Interviewer: The target is an SMI1/KNR4 family protein from Nocardia, possibly a single domain of it: MSRESADARQDELFRLIWDAMVEAAPPDWLRLDLMYMSVGDATELTLWGAWHEPELRSLDVPEPVELALQELRSTMYKPGEGTWFAARFYLTAPRQEFVIFDFDNDPAFENPIDPSEWRRDIALYPRDPQFVQKWLRELLT

The starting design is a 70-residue minibinder: MRFRFYISEDIYEYEIKEAAKELGIDEEELRDMVDKIMTGEVSDDEFDEILDKLIELFELYIEYKRERKR

Predicted starting complex, target first:
């Protein structure tokens, strides 16, 4: 895939994710918060929304969103440098879009995942030694 | 520690130490804000305030990068 085609596809994936967050939310949301973590075959994905009422509301995540997030991980892979383990998408009304991708920190999986998931992920998205943090190296040995 | 963020149309790569230096703020303060936003382990009121501040800082970071290119 050419760099221009990869950039265009990446833009498409961002649009799909942002648009789907808006579509999943009942009207008049103030902030939407999508969190995704992926290592090997292990994933955690949540979507929460805030309204004028104090309690946060859990929303169903449309299935195309997880597929788009999986593909986004592959598009952001750089050979020898890996890809991100966690992403947090924030949408603030009316449409302030903000996301952070974390490439090097241990993701905050609610349930501990098997070290084999880490080995599987590193086999799919290899990292040169300088990109393997101490905590990750310890998990892989 | 490598992070990327997206605001507007582009993805910007950063490391906490370098971004803090370029923004003229304390490295530990920036790290704390990013950590809290990535984990969500703060009160809802504190969270909104931190998120708004972080977005503002990264908007300034984008302007800094654009001025360096021109």
């Amino acid at each position: 895939m050419s760099r221009e085609s990869a950039d265009a596809r990446q833009d498409e994936l961002f649009r799909l994710i942002w648009d789907a967050m808006v579509e999943a939310a009942p009207p008049d949301w103030l902030r939407l918060d999508l969190m995704y973590m992926s290592v090997g075959d292990a994933t955690e994905l949540t979507l929460w929304g805030a309204w004028h009422e104090p309690e946060l509301r859990s929303l169903d995540v449309p299935e195309p969103v997880e597929l788009a997030l999986q593909e986004l991980r592959s598009t952001m892979y750089k050979p020898g440098e890996g890809t991100w383990f966690a992403a947090r998408f924030y949408l603030t009304a009316p449409r302030q879009e903000f996301v952070i991708f974390d490439f090097d920190n241990d993701p905050a999986f609610e349930n501990p995942i098997d070290p084999s998931e880490w080995r599987r992920d590193i086999a799919l998205y290899p990292r040169d030694p300088q990109f393997v943090q101490k905590w990750l190296r310890e998990l892989l040995t | 520690m490598r992070f990327r963020f997206y605001i507007s149309e582009d993805i910007y790569e950063y490391e906490i130490k370098e971004a803090a230096k370029e923004l003229g703020i304390d490295e530990e303060e920036l790290r704390d804000m990013v950590d809290k936003i990535m984990t969500g382990e703060v009160s809802d009121d504190e969270f909104d305030e931190i998120l708004d501040k972080l977005i503002e800082l990264f908007e300034l970071y984008i302007e800094y990068k654009r001025e360096r290119k021109r």

How does it sit?

Designer: The binder's first strand pairs with a target strand, backbone to backbone, at target V99 and F101. Its second and third helices cover target Y90, F98 and I100, and salt bridges reach target R31, K78 and D104. All structures here are predicted, and each outcome compares computed interfaces, not measurements.

Interviewer: What does M1→S do at the binder's N-terminus?

Designer: It scores far below the starting design. Methionine rests against target D104, N105 and Q133, and with serine the binder cannot be placed reliably. The long side chain may help anchor this end.

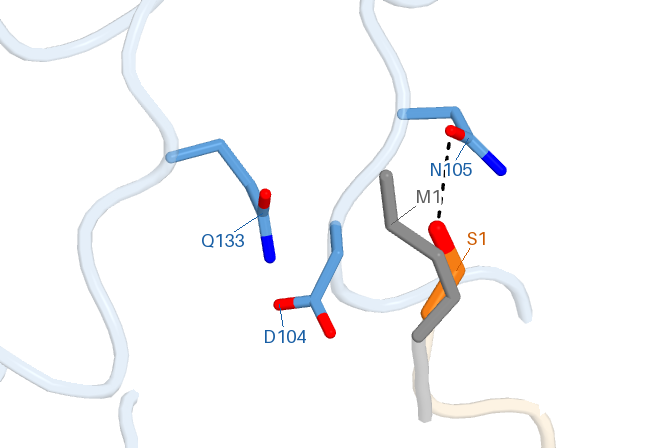
M1→S, with the old side chain gray, the new one orange, and target D104, N105 and Q133 blue. Dashes in these pictures mark polar contacts in a single prediction; the discussion ignores those that don't recur across predictions.

Interviewer: And L54→Y, in the third helix?

Designer: Predicted affinity is much lower. Leucine only grazes target F98, and the variant has no dependable pose. A bulky ring with a hydroxyl may not fit here.

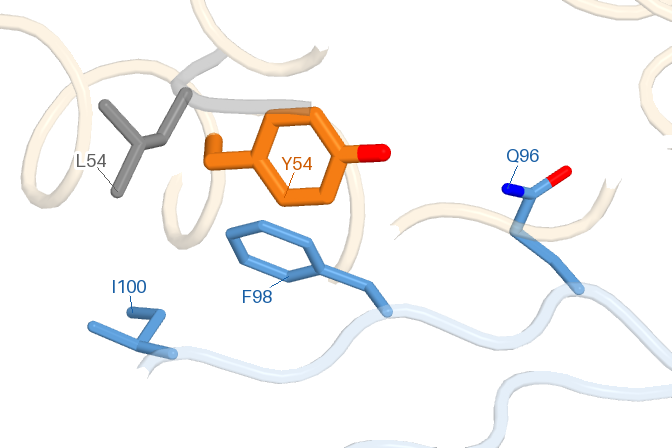
L54→Y beside target Q96, F98 and I100.

Interviewer: What about E59→Y, further along that helix?

Designer: The calculation strongly disfavors it. Glutamate hardly reaches target Q96, yet with tyrosine the binder's placement becomes uncertain. So faint a contact doesn't explain the loss.

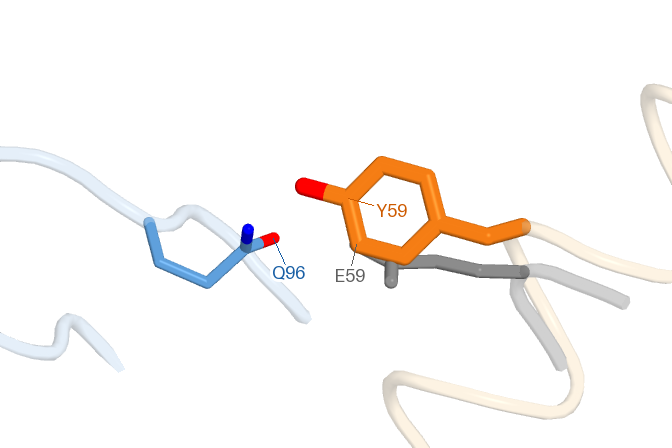
E59→Y laid onto the earlier pose, near target Q96.

Interviewer: How does F47→R fare, in the same helix?

Designer: It is a poorer predicted binder. Phenylalanine lies against target Y90, whereas arginine gives up that packing and brings a positive charge near target R88, probably causing repulsion. Binder M1 also loses some contacts.

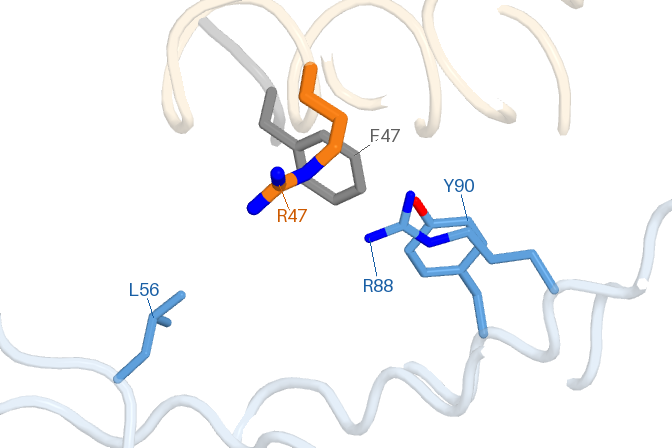
F47→R among target L56, R88 and Y90.

Interviewer: And D44→P, early in that helix?

Designer: It is predicted to bind far worse, so the starting design remains the current lead. Aspartate just brushes target P54 and L56, and the variant has no trustworthy pose. Proline's constrained backbone may disturb the helix.

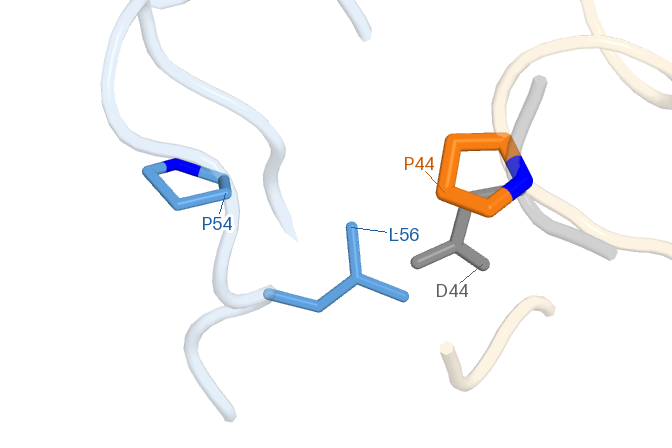
D44→P laid onto the earlier pose, near target P54 and L56.

Interviewer: What happens with Y14→F, in the second strand?

Designer: It scores far above the start and becomes the current lead. Tyrosine skims target I100, and phenylalanine makes no consistent target contact in this variant. Elsewhere, binder R4 gains a hydrogen bond to the target M76 backbone, binder Y6 gains one to target E97, and binder M38 meets target D102. Removing the hydroxyl may let the ring settle into nonpolar surroundings, helping indirectly.

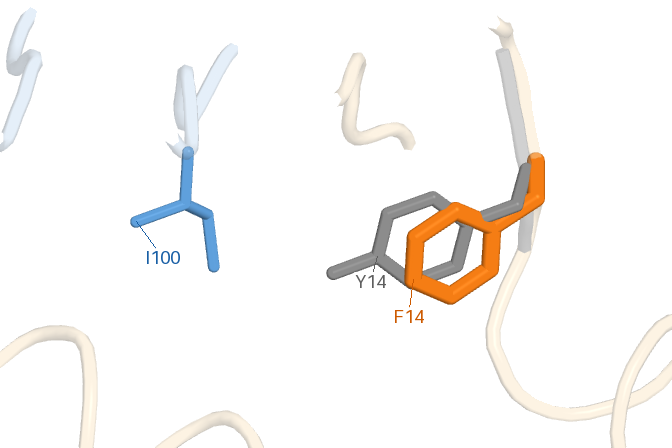
Y14→F near target I100.

Interviewer: With that carried forward, what of I37→V in the second helix?

Designer: Predicted affinity is essentially unchanged, so isoleucine stays. Both residues press against target Y90 and hydrogen-bond to it through the backbone, and valine also touches target I100. Either branched side chain seems adequate.

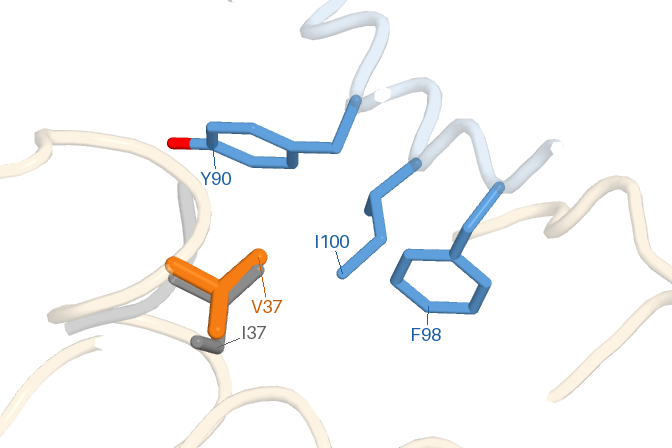
I37→V with target Y90, F98 and I100.

Interviewer: And I11→Q, in the second strand?

Designer: This variant scores below the current lead. Isoleucine sits against target F14 and M76, while glutamine instead hydrogen-bonds to target Q10. Binder R4, F5 and Y6 each lose a contact, suggesting that accommodating glutamine unsettles the first strand.

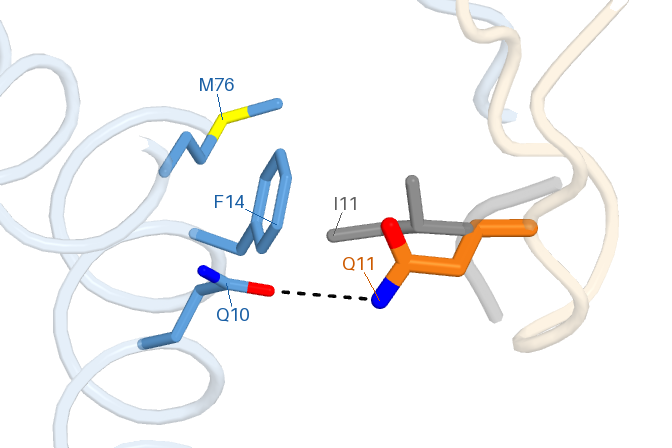
I11→Q with target Q10, F14 and M76.

Interviewer: What does R2→V do, just before the first strand?

Designer: It is predicted to bind worse. Arginine forms a salt bridge with target D104, hydrogen-bonds to the target E81 backbone and lies along target F103 and F131. Valine keeps only a backbone hydrogen bond to D104, presumably lacking the reach and charge for the rest.

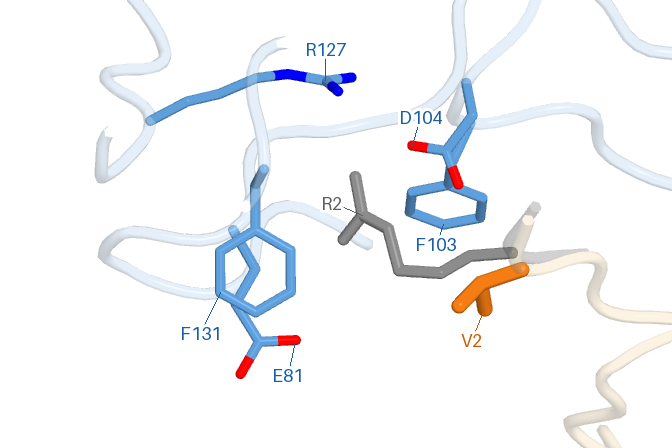
R2→V with target E81, F103, D104, R127 and F131.

Interviewer: And F5→P, within that strand?

Designer: That is a much poorer predicted binder. Phenylalanine leans on target F98, while proline scarcely meets target F98, V99 and I100, and neighboring binder R4 and Y6 lose hydrogen bonds. Proline lacks a backbone NH and suits strands badly, so distortion probably adds to the lost packing.

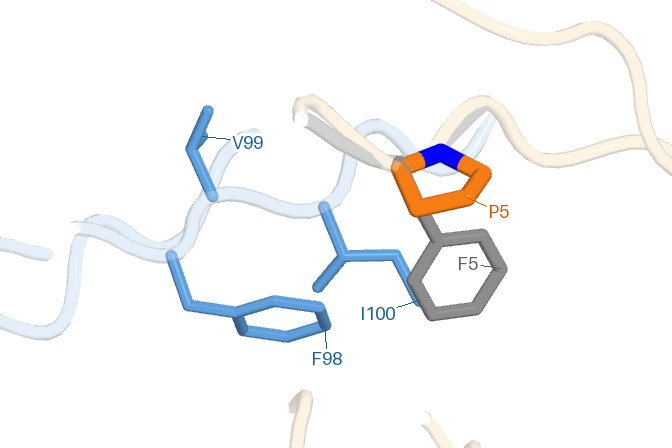
F5→P opposite target F98, V99 and I100.

Interviewer: How about L51→Q, in the third helix?

Designer: It scores far below the current lead. Both side chains contact target F98, but binder Y6 loses its contacts with target W18 and E97. A polar amide is probably a poor substitute for leucine against an aromatic surface, even when the contact survives.

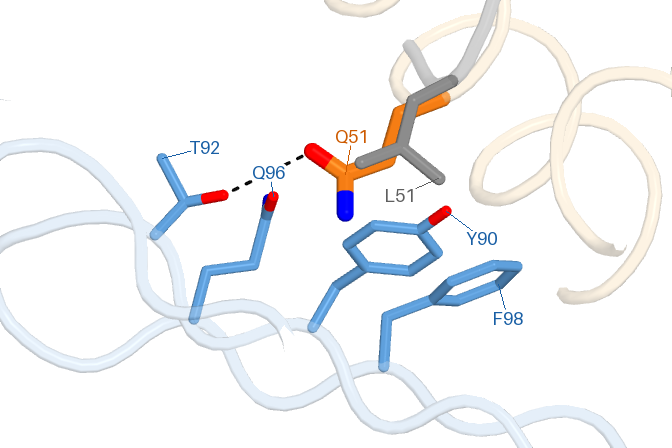
L51→Q with target Y90, T92, Q96 and F98.

Interviewer: What about Y6→K, in the first strand?

Designer: Predicted affinity is higher, and the mutation joins Y14→F in the current lead. Tyrosine touches target F14, W18 and V99 and hydrogen-bonds to target R15 and E97. Lysine retains just the F14 packing and the backbone pairing with V99. Its flexible chain may fit more easily, but the contacts don't account for the gain.

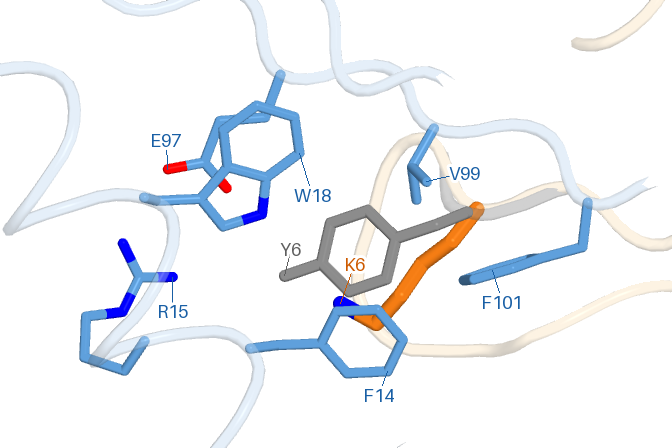
Y6→K with target F14, R15, W18, E97, V99 and F101.

Interviewer: Back in the third helix, what does L54→M do?

Designer: It scores level with the current lead and isn't kept. Leucine's faint touch on target F98 disappears, while binder L51 gains contact with target R31. Given the tyrosine result, this position seems to tolerate an aliphatic chain better than a large ring.

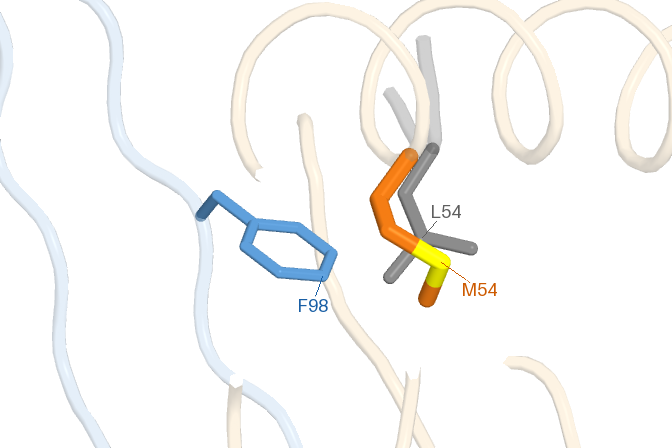
L54→M near target F98.

Interviewer: And D48→N, in the same helix?

Designer: The calculation has no real preference, so aspartate remains. Its salt bridge with target R31 becomes a hydrogen bond, suggesting that a neutral polar partner suffices here.

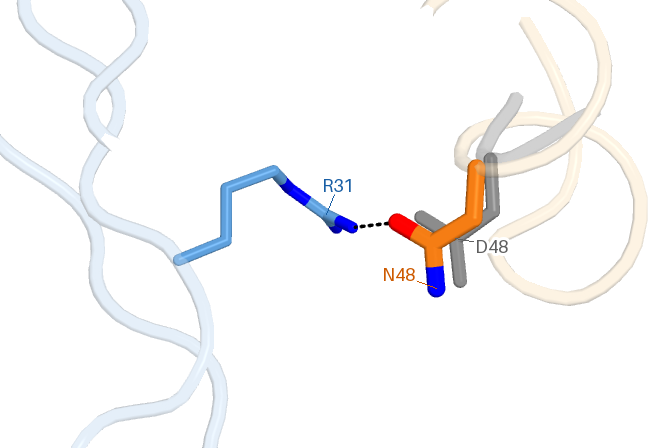
D48→N facing target R31.

Interviewer: How does I11→S fare, in the second strand?

Designer: It is favored by the calculation and enters the current lead. Isoleucine's packing against target F14 goes, serine finds no lasting target partner, and binder R4 loses contacts, so the interface offers no clear explanation. A small polar residue may fit where the longer glutamine did not, although glutamine was assessed before Y6→K.

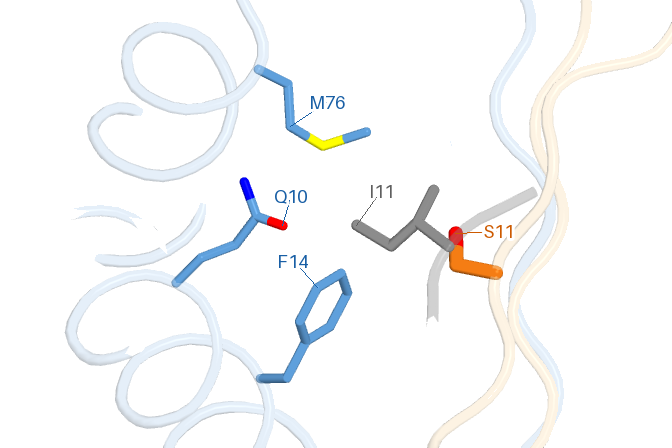
I11→S with target Q10, F14 and M76.

Interviewer: What about R70→Q, at the C-terminus?

Designer: Predicted affinity holds steady, and arginine stays. Neither residue has a persistent contact with the target.

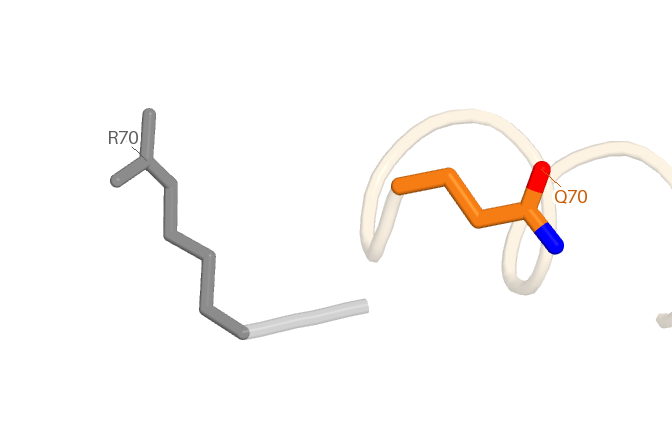
R70→Q, with the old binder laid onto the new pose and no target residue close enough to draw.

Interviewer: And F3→Y, in the first strand?

Designer: It is a comparable predicted binder and isn't adopted. Both rings rest on target I100 and D102. The hydroxyl adds a hydrogen bond to target N105, perhaps merely replacing one with water.

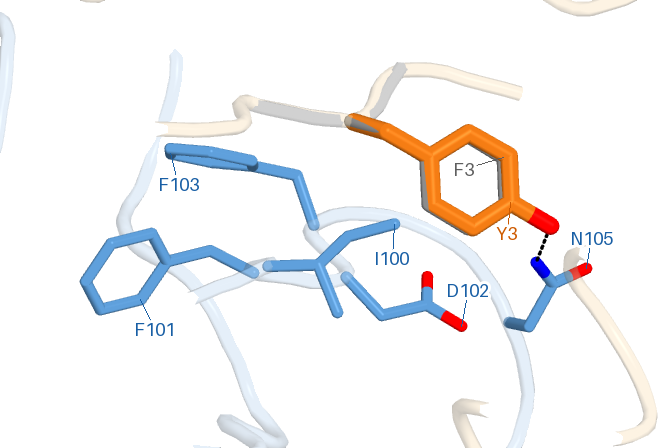
F3→Y with target I100, F101, D102, F103 and N105.

Interviewer: What does R4→K do, next door?

Designer: It scores about the same, so arginine is retained. Both residues touch target F101 and pair with its backbone. Lysine adds contact with target M76 and avoids arginine's closeness to the positive target K78, without evident benefit. The shared backbone pairing may matter more.

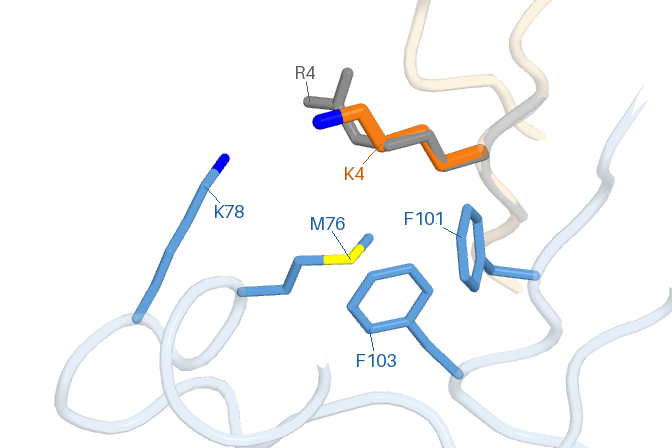
R4→K with target M76, K78, F101 and F103.

Interviewer: Which design comes out best overall?

Designer: The one carrying Y14→F, Y6→K and I11→S. It is predicted to bind far better than the start, with a confidently modelled interface in which binder F14 now lies against target I100.

Its sequence is: MRFRFKISEDSYEFEIKEAAKELGIDEEELRDMVDKIMTGEVSDDEFDEILDKLIELFELYIEYKRERKR

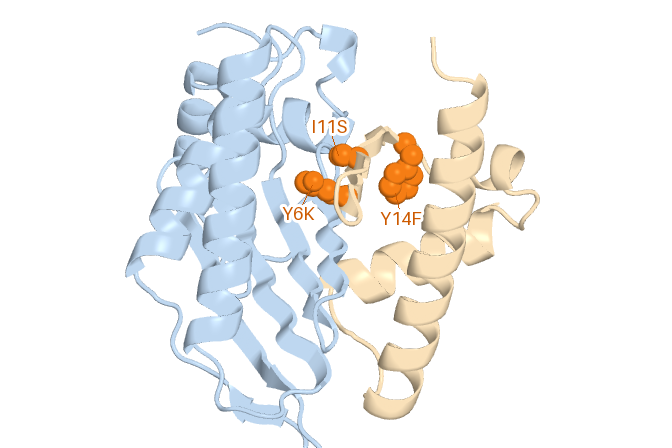
The final complex, with the target pale blue, the binder pale orange and the side chains changed from the start as orange spheres.

Interviewer: So what does this target want from a binder?

Designer: The predictions favor a regular strand whose positions 4 and 6 pair with the backbone of target F101 and V99. Arginine or lysine serves at 4, lysine beats tyrosine at 6, and phenylalanine or tyrosine suits 3. Ahead of the strand, they favor the long side chains of binder M1 and R2, with arginine's charge meeting target D104.

Over target Y90, F98 and I100, the favored surface is nonpolar, supplied by binder I7, I37, M38, F47, L51, I55 and F58, though only some of these were varied. Binder E13 pairs with target K78, and binder D48 and D52 with target R31, with asparagine acceptable at 48. In the second strand, phenylalanine is preferred at 14 and a small serine at 11.

The predictions argue against proline at binder positions 5 and 44, tyrosine at 54 and 59, glutamine at 11 and 51, and arginine at 47 beside target R88. They also caution against treating every added hydrogen bond as a gain, since each favored mutation here removes side-chain atoms.